Client: The target is a RelE/ParE family toxin of a type II toxin-antitoxin system, from Actinomycetes; the sequence may be one domain of it. The binder is a nanobody, and numbering runs sequentially along each chain.
Target: MNLRLREHPRARDELRDAASWYEEEPRLGDEFLDAIDATLTHILEWPLSAPRIPGWDRSPLVRSMGVKLFPYRVMYFITDTEIVILAYSHQKRYPGYWQNRFGS
Starting nanobody: DVQLQESGGGSVQAGGSLTLSCTASGLLIFLATMGWYRQAPGKERELIATIAVFDKTDYKDSVQGRFIITRDNTGDNTKSTVTLQMNRLKPEDTAVYYCNTRSRSTKENTWGQGTRVTVSS

Structure prediction before any mutation:
């Protein structure tokens, strides 16, 4: 697959905020970004391996993958040419809060 | 994996400006810190500017206020263009300028081939 990775702007904001939160303790910000890198690397290599979100039957289908050791999930969908990151979602966020991000 | 290609070097009179570009590609380059180094004849390579993953910039004192680093990821997170705008150039800025990044996965540095900048009085 020759898929490009694209990030929704509000997902980038979430990543920045999370990384900043972890930066206040030594080395956790860097460890968090390493975990994100590993998660995105896996998604790029195996884009269909992550489970689809239960109860979401709308197009496009959304998948999620957990970030190892951190309470975050990467929410994404796939087009013919792209993997689109919708959110870096903290486990405590309400389900589907990202649902307005598909068009912009 | 990661590929860097520099351009924009050349000769300029003191007080002039040049813009260096570095095209970077590779998996998840957008999560990396990108940097510019320079090496003058007979001197060690020195870090002069960095741009971090969320565009936080840092500059060596000798270039602060004269050089501006920016990055454009153009919607494809596997590619970046990093630009170094160099203003009010001085003869002591004469050097070979190198673009650099470090892979988060391998921890290995990648360097460009360098681009020569000559500032004449």
């Amino acid at each position: 697959m020759n898929l490009r990775l694209r990030e929704h702007p509000r997902a980038r904001d979430e990543l920045r905020d999370a990384a900043s939160w972890y930066e206040e303790e030594p080395r956790l910000g860097d460890e968090f970004l390493d975990a994100i890198d590993a998660t995105l690397t896996h998604i790029l290599e195996w884009p269909l391996s992550a489970p689809r979100i239960p109860g979401w039957d709308r197009s496009p289908l959304v998948r999620s993958m957990g970030v190892k050791l951190f309470p975050y999930r990467v929410m994404y969908f796939i087009t013919d040419t792209e993997i689109v990151i919708l959110a870096y979602s903290h486990q405590k966020r309400y389900p589907g809060y990202w649902q307005n991000r598909f068009g912009s | 994996d990661v590929q860097l290609q520099e351009s924009g070097g050349g000769s300029v009179q003191a007080g002039g400006s040049l813009t260096l570009s570095c095209t970077a590609s590779g998996l998840l380059i957008f999560l990396a810190t990108m940097g510019w180094y320079r090496q003058a004849p007979g001197k060690e390579r020195e870090l002069i500017a960095t741009i971090a993953v969320f565009d936080k910039t840092d500059y060596k004192d000798s270039v602060q206020g004269r050089f501006i680093i920016t990055r454009d990821n153009t919607g494809d997170n596997t590619k970046s263009t990093v630009t170094l705008q160099m203003n009010r150039l001085k003869p002591e800025d004469t050097a070979v300028y190198y673009c650099n990044t470090r892979s988060r996965s391998t921890k290995e540095n990648t360097w460009g081939q360098g681009t020569r900048v000559t500032v004449s009085s």
Complex structures and binding outcomes alike are computed, not measured. The first trial is R104->P, in CDR3. What does R104 do before the swap?

Consultant: It forms salt bridges with the target's D30 and D34, hydrogen-bonds through its side chain to the backbone of D30, and rests against L33 and D37. With proline there, computed binding goes down sharply, so the starting design stays the best design so far. The model gives no reliable placement for P104. A likely reason is that proline has no charge to offer the acidic residues.

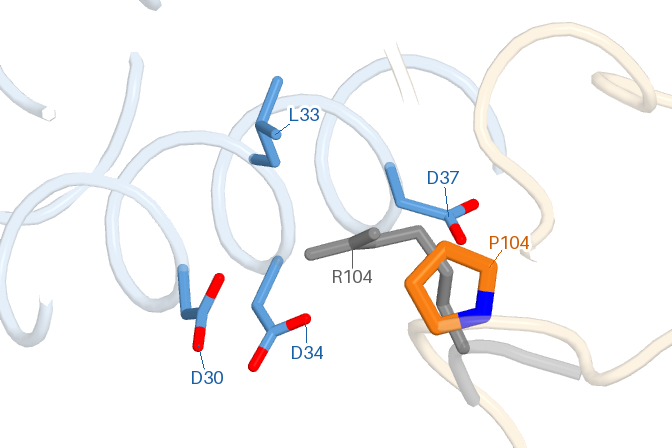
R104->P, with the old side chain in gray, the new one in orange and the target's D30, L33, D34 and D37 in blue. Throughout, dashed lines are the polar contacts of just the one model drawn; the description keeps to bonds found in a majority of the models.

Client: The second trial tries R104->K in that same starting design. The positive charge stays. Is that enough?

Consultant: Arginine's contacts are the ones just described: D30, L33, D34 and D37 of the target. The lysine variant comes out behind in the prediction, plainly but less drastically than proline, and is not kept. K104 holds a salt bridge with D34 only. Elsewhere, the binder's N77 gains a hydrogen bond to the target's R12, while L28 loses its contact with D37. Charge alone probably does not replace arginine's larger, multi-contact side chain.

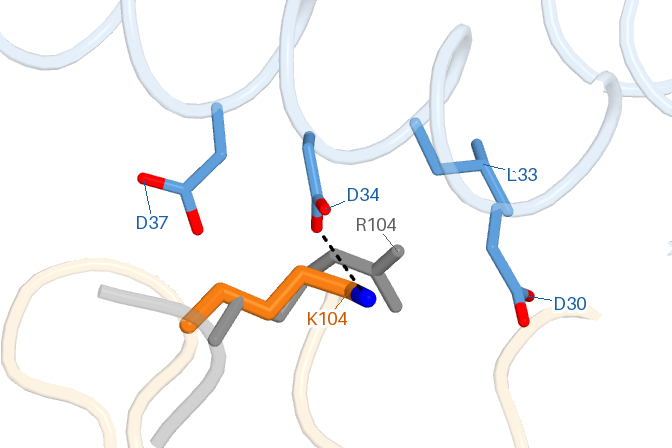
R104->K, shown with the target's D30, L33, D34 and D37.

Client: The next trial moves to CDR2 with V53->L, still in the starting design. What does V53 reach?

Consultant: Very little; it only grazes the target's L33. The swap makes almost no difference to predicted binding, and the best design so far is unchanged. L53 does settle against L33, and N77 gains a hydrogen bond to the target's R12, but the binder's F30 loses its contact with L5. The extra greasy contact may simply be offset by that loss.

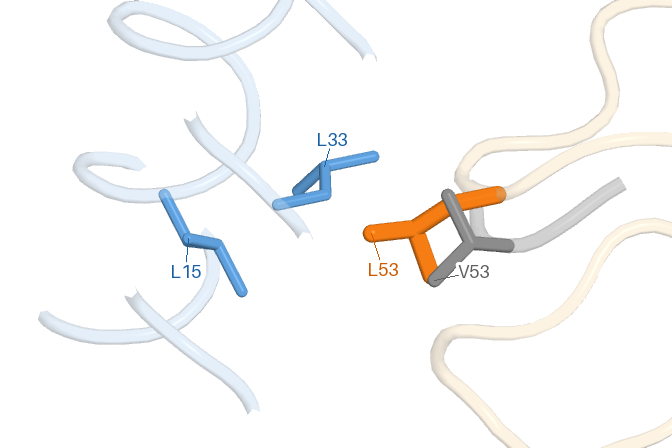
V53->L, shown with the target's L15 and L33.

Client: Now a triple trial on the starting design: L28->P + L31->E in CDR1, and S105->P in CDR3. What is at stake?

Consultant: L28 lies against the target's D37, L40, T41 and L44. L31 touches D37, and S105 comes only marginally near D37. The triple variant is a far poorer predicted binder and is dropped. None of the three new residues is placed with confidence, so there are no new contacts to read. Setting a glutamate near the target's D37 invites charge repulsion, but the trial cannot say which swap does the damage.

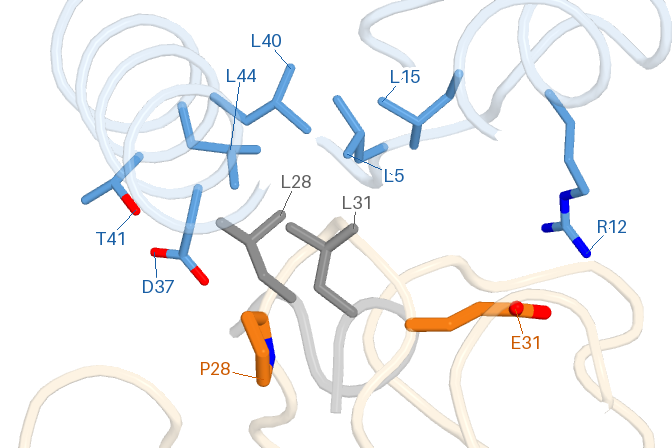
L28->P + L31->E, laid onto the earlier design's pose, with the target's L5, R12, L15, D37, L40, T41 and L44.

Client: Another triple on the starting design: L28->I + L31->A + R104->K. These look milder. What do the originals hold?

Consultant: L28 covers D37, L40, T41 and L44 of the target, L31 touches D37, and R104 has its salt bridges with D30 and D34. Despite the milder chemistry, computed binding falls a long way, and the starting design remains the reference. The model again offers no trustworthy placement for the new side chains. Less greasy surface at position 31 and a weaker grip at 104 may add up, though the shares cannot be separated.

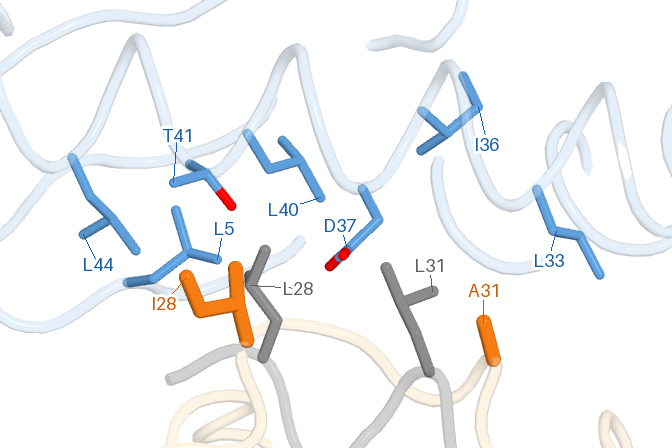
L28->I + L31->A + R104->K, shown with the target's L5, L33, I36, D37, L40, T41 and L44.

Client: The following trial isolates position 28, with L28->M in the starting design. Does methionine serve as well as leucine against D37, L40, T41 and L44?

Consultant: About as well: the prediction puts the two level, and the best design so far does not change. M28 stays against the target's D37, L40 and L44, adds L5 and gives up T41. Nearby, the binder's L31 gains I36 while F30 loses L5. Both side chains are nonpolar and similar in size, which probably explains the tie.

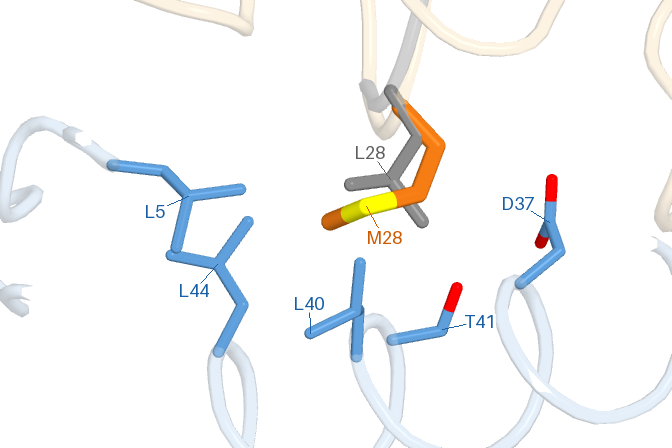
L28->M, shown with the target's L5, D37, L40, T41 and L44.

Client: Next comes V53->D + F54->E in CDR2 with R104->Y in CDR3, on the starting design. What do those three contribute beforehand?

Consultant: V53 skims the target's L33, F54 lies against L15, R16 and A19, and R104 pairs with D30 and D34. The variant is a much poorer predicted binder and goes no further. None of the replacements has a dependable pose. Together the swaps remove one positive charge and add two negative ones facing a target surface rich in acids, a plausible cause, but no single swap can be blamed.

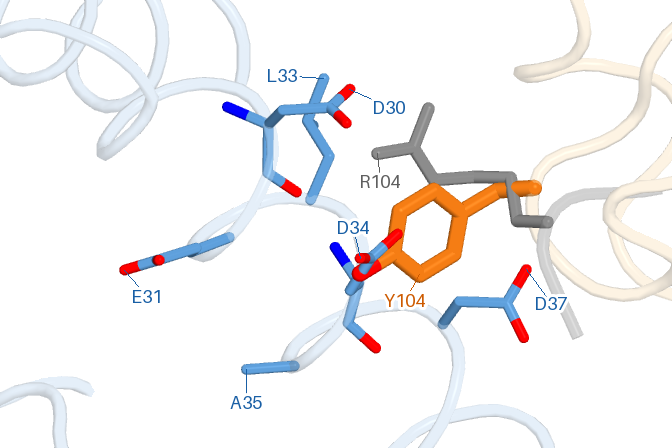
R104->Y, laid onto the earlier design's pose, with the target's D30, E31, L33, D34, A35 and D37.

Client: Then L27->P in CDR1, on the starting design. What does L27 touch?

Consultant: Only the target's L44. The proline version comes out ahead in the prediction, by a clear margin, and becomes the best design so far. Oddly, P27 makes no lasting contact with the target. Elsewhere, V53 now sits against L33 and N77 hydrogen-bonds to R12, while F30 loses L5. Those changes do not clearly explain the gain; similar ones accompany V53->L, which brings none.

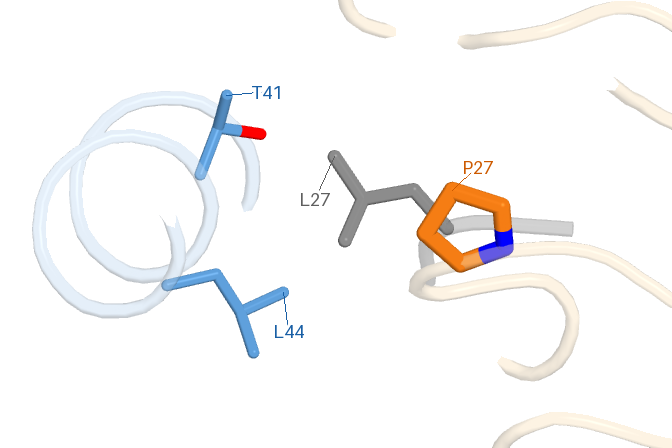
L27->P, shown with the target's T41 and L44.

Client: So P27 is carried forward. On that design, the trial is L31->Y in CDR1. L31 touches the target's D37. What does a large aromatic do?

Consultant: It lowers predicted binding severely, and the P27 design stands. The whole pose shifts: Y31 ends up against the target's L15, R16 and L33 instead of D37. P27 picks up L44, L28 trades T41 and L44 for I36, and F30 trades E7 for R16. Tyrosine is probably too bulky for leucine's place, so the neighbouring contacts rearrange around it.

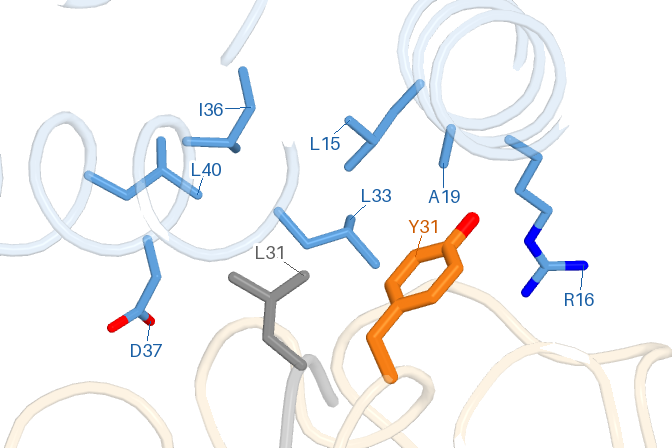
L31->Y, shown with the target's L15, R16, A19, L33, I36, D37 and L40.

Client: Still on the P27 design, a triple: F30->D in CDR1, K56->N in CDR2 and K107->R in CDR3. What do they hold?

Consultant: F30 rests against the target's E7 and R12, K56 forms a salt bridge with E23, and K107 forms one with D34. The combination drops far behind in the prediction, so nothing is carried over. No new side chain is confidently placed. Losing an aromatic at 30 and a positive charge at 56 are both plausible causes, whereas K107->R keeps its charge; the trial does not separate them.

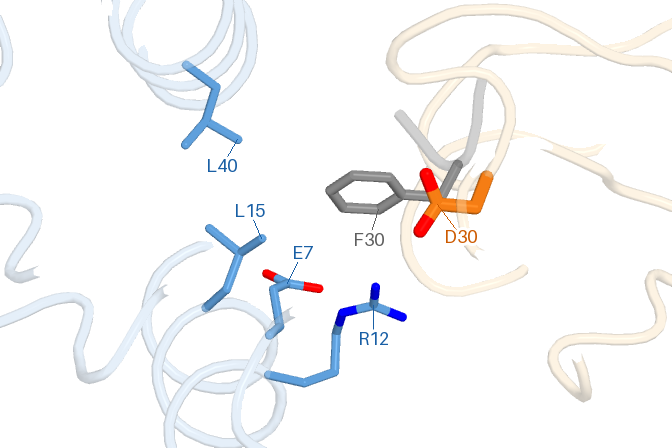
F30->D, laid onto the earlier design's pose, with the target's E7, R12, L15 and L40.

Client: Next, V53->A + F54->W in CDR2 and S103->R in CDR3, on the P27 design. What is there first?

Consultant: V53 sits against the target's L33, F54 covers R12, L15, R16 and A19, and S103 has no lasting contact. This trio is a better predicted binder, plainly so, and becomes the best design so far. A53 only brushes R16 and L33, and R103 still finds no stable partner. W54 reaches A19, S20, E23, G29, D30 and L33. Binder F30 gains L15 and L40 and L31 gains I36, while L28 loses T41 and N77 loses R12. The broad tryptophan may help most, but the swaps are not tested apart.

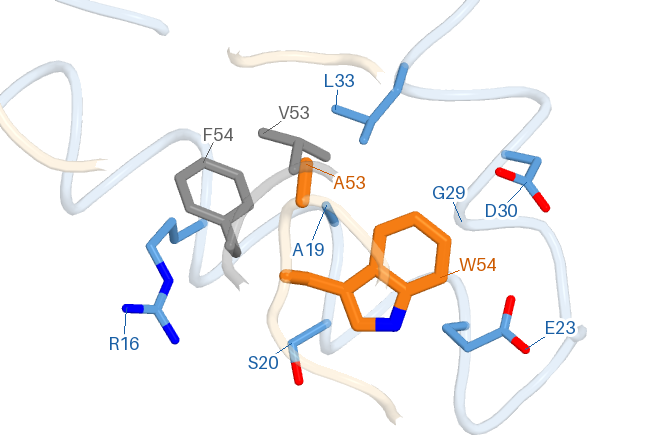
F54->W + V53->A, shown with the target's R16, A19, S20, E23, G29, D30 and L33.

Client: With those three swaps kept, R104->K returns. R104 still bridges D30 and D34 and touches L33 and D37. Does the new background change the answer?

Consultant: Computed binding goes down again, this time by a large amount, and R104 is retained. K104 keeps a salt bridge with the target's D30 but only nonionic contact with D34. R103 now bridges D37, and S105 hydrogen-bonds to D37, yet F30 loses L40 and G75 loses its backbone hydrogen bond to R12. As before, lysine keeps the charge but pairs with only one of the two acids.

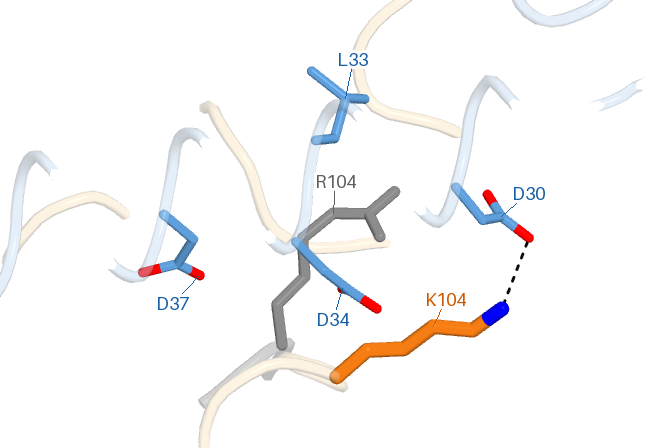
R104->K in the updated design, shown with the target's D30, L33, D34 and D37.

Client: On the same best design, L28->Q in CDR1. L28 now rests against the target's L40 and L44. Can a polar side chain work there?

Consultant: Not as well: glutamine is a poorer predicted binder, and leucine stays. Q28 does form hydrogen bonds to D37, including its backbone, and to T41, while still touching L40. It loses L44, however. N77 also swaps its hydrogen bond to the L5 backbone for one to R12, and W54 loses D30. New polar bonds probably do not repay the lost greasy contact.

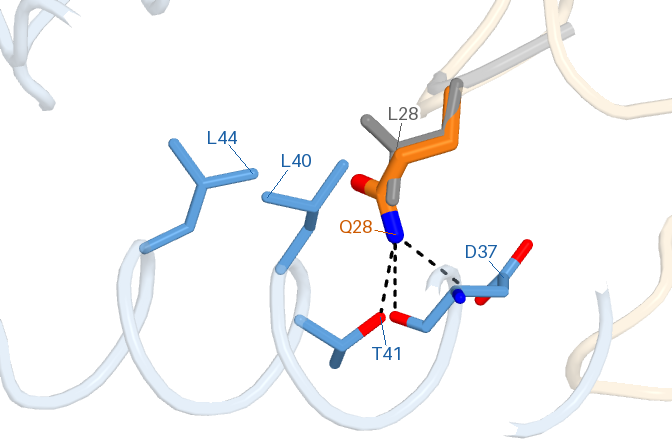
L28->Q, shown with the target's D37, L40, T41 and L44.

Client: A triple on that best design follows: L28->M + L31->P in CDR1 and R104->I in CDR3. What do they replace?

Consultant: L28 touches the target's L40 and L44, L31 lies against I36 and D37, and R104 holds D30 and D34. The prediction puts this variant far behind, and it is set aside. No reliable pose emerges for the new residues. Isoleucine cannot pair with the acids, a likely contributor. Methionine at 28 is neutral by itself in the starting design, but proline at 31 remains unisolated.

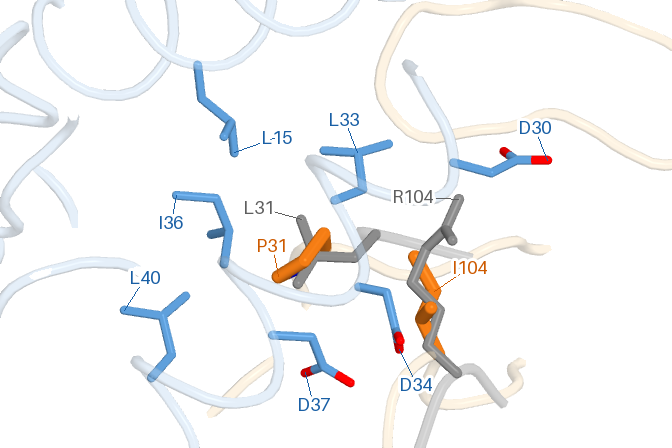
R104->I + L31->P, shown with the target's L15, D30, L33, D34, I36, D37 and L40.

Client: Now D55->Y in CDR2, on the same best design. D55 makes a salt bridge with the target's R16. Is it worth giving up?

Consultant: In the prediction, yes: Y55 comes out clearly ahead and joins the best design so far. It lies against R16, so the contact changes character rather than vanishing. L28 regains T41, and W54 moves onto R12 and L15 while leaving S20, E23 and G29. An aromatic ring can pack well against arginine, which may compensate for the lost salt bridge.

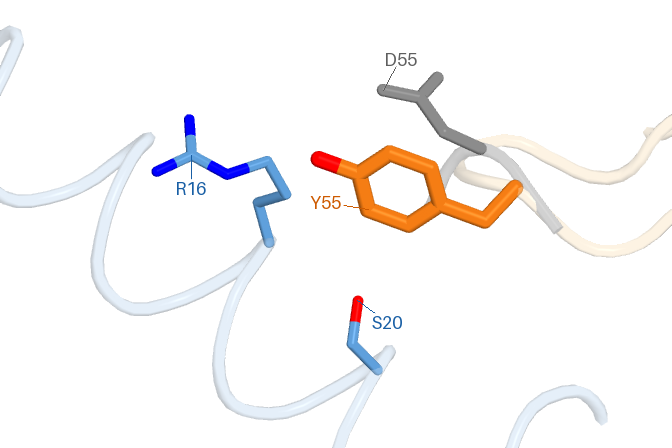
D55->Y, shown with the target's R16 and S20.

Client: On the Y55 design, a trial joins A53->P + Y55->F in CDR2 with R104->L in CDR3. What are the starting contacts?

Consultant: A53 just grazes the target's L33, Y55 covers R16, and R104 bridges D30 and D34. The variant is a poorer predicted binder, and the Y55 design is kept. P53 rests against L33, F55 moves to A19, E23, G29 and L33, and L104 touches only D34. R103 gains a salt bridge with D37 and a hydrogen bond to T41, but K56 and K107 lose theirs with E23 and D34. Removing arginine's charge is a likely factor, though the three swaps are not separated.

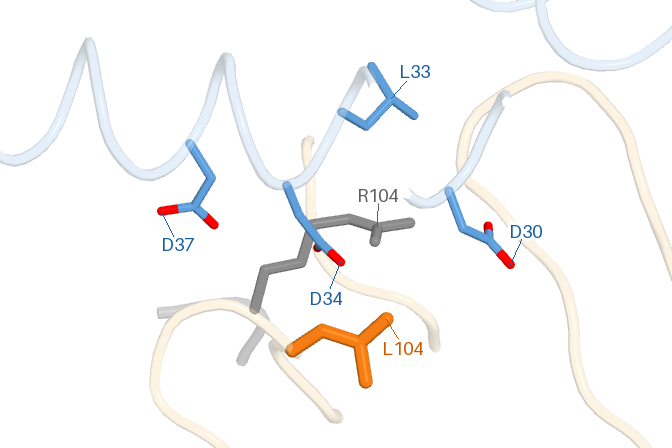
R104->L, shown with the target's D30, L33, D34 and D37.

Client: Which design is best overall?

Consultant: The one with L27->P + V53->A + F54->W + D55->Y + S103->R, predicted to bind far better than the start.
Final nanobody: DVQLQESGGGSVQAGGSLTLSCTASGPLIFLATMGWYRQAPGKERELIATIAAWYKTDYKDSVQGRFIITRDNTGDNTKSTVTLQMNRLKPEDTAVYYCNTRRRSTKENTWGQGTRVTVSS

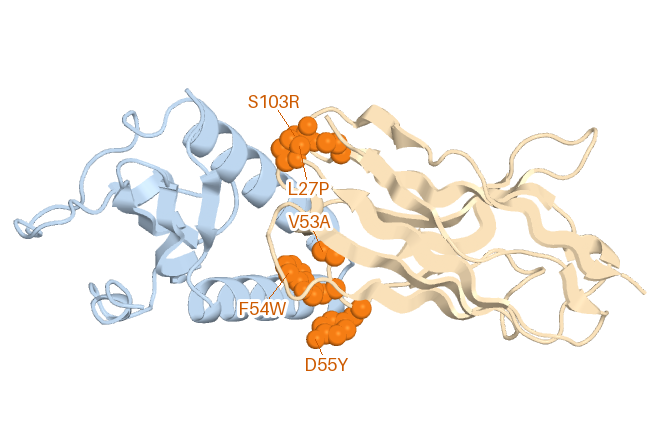
The whole final complex, with the target in pale blue, the binder in pale orange and the side chains that differ from the start as orange spheres.

Client: What does this target want from a binder?

Consultant: The predictions favor positive charge facing the target's acids, with greasy and aromatic side chains beside it. Binder R104 is the clearest anchor, spanning D30 and D34. Lysine alone does worse in two backgrounds, proline alone fails badly, and tyrosine, isoleucine and leucine appear only in losing combinations. K56, near E23 and D30, and K107, near D34, also look worth keeping, though neither is tested alone.

In CDR1, position 28 wants a nonpolar side chain against L40, T41 and L44: methionine matches leucine, glutamine does not. Keep leucine at 31, where tyrosine alone is costly. An aromatic at 30 fits its contacts with E7, R12, L15 and L40, but its only replacement comes in a group. Proline at 27 is favored without a clear contact reason.

In CDR2, tyrosine at 55 suits R16. Tryptophan at 54, against R12, L15, R16 and A19, belongs to a winning group, so its own share is uncertain, as are those of A53 and R103. Avoid trading away R104, putting polar groups at 28, or adding acids opposite D30, D34 and D37; that last caution rests on combined swaps and general charge chemistry.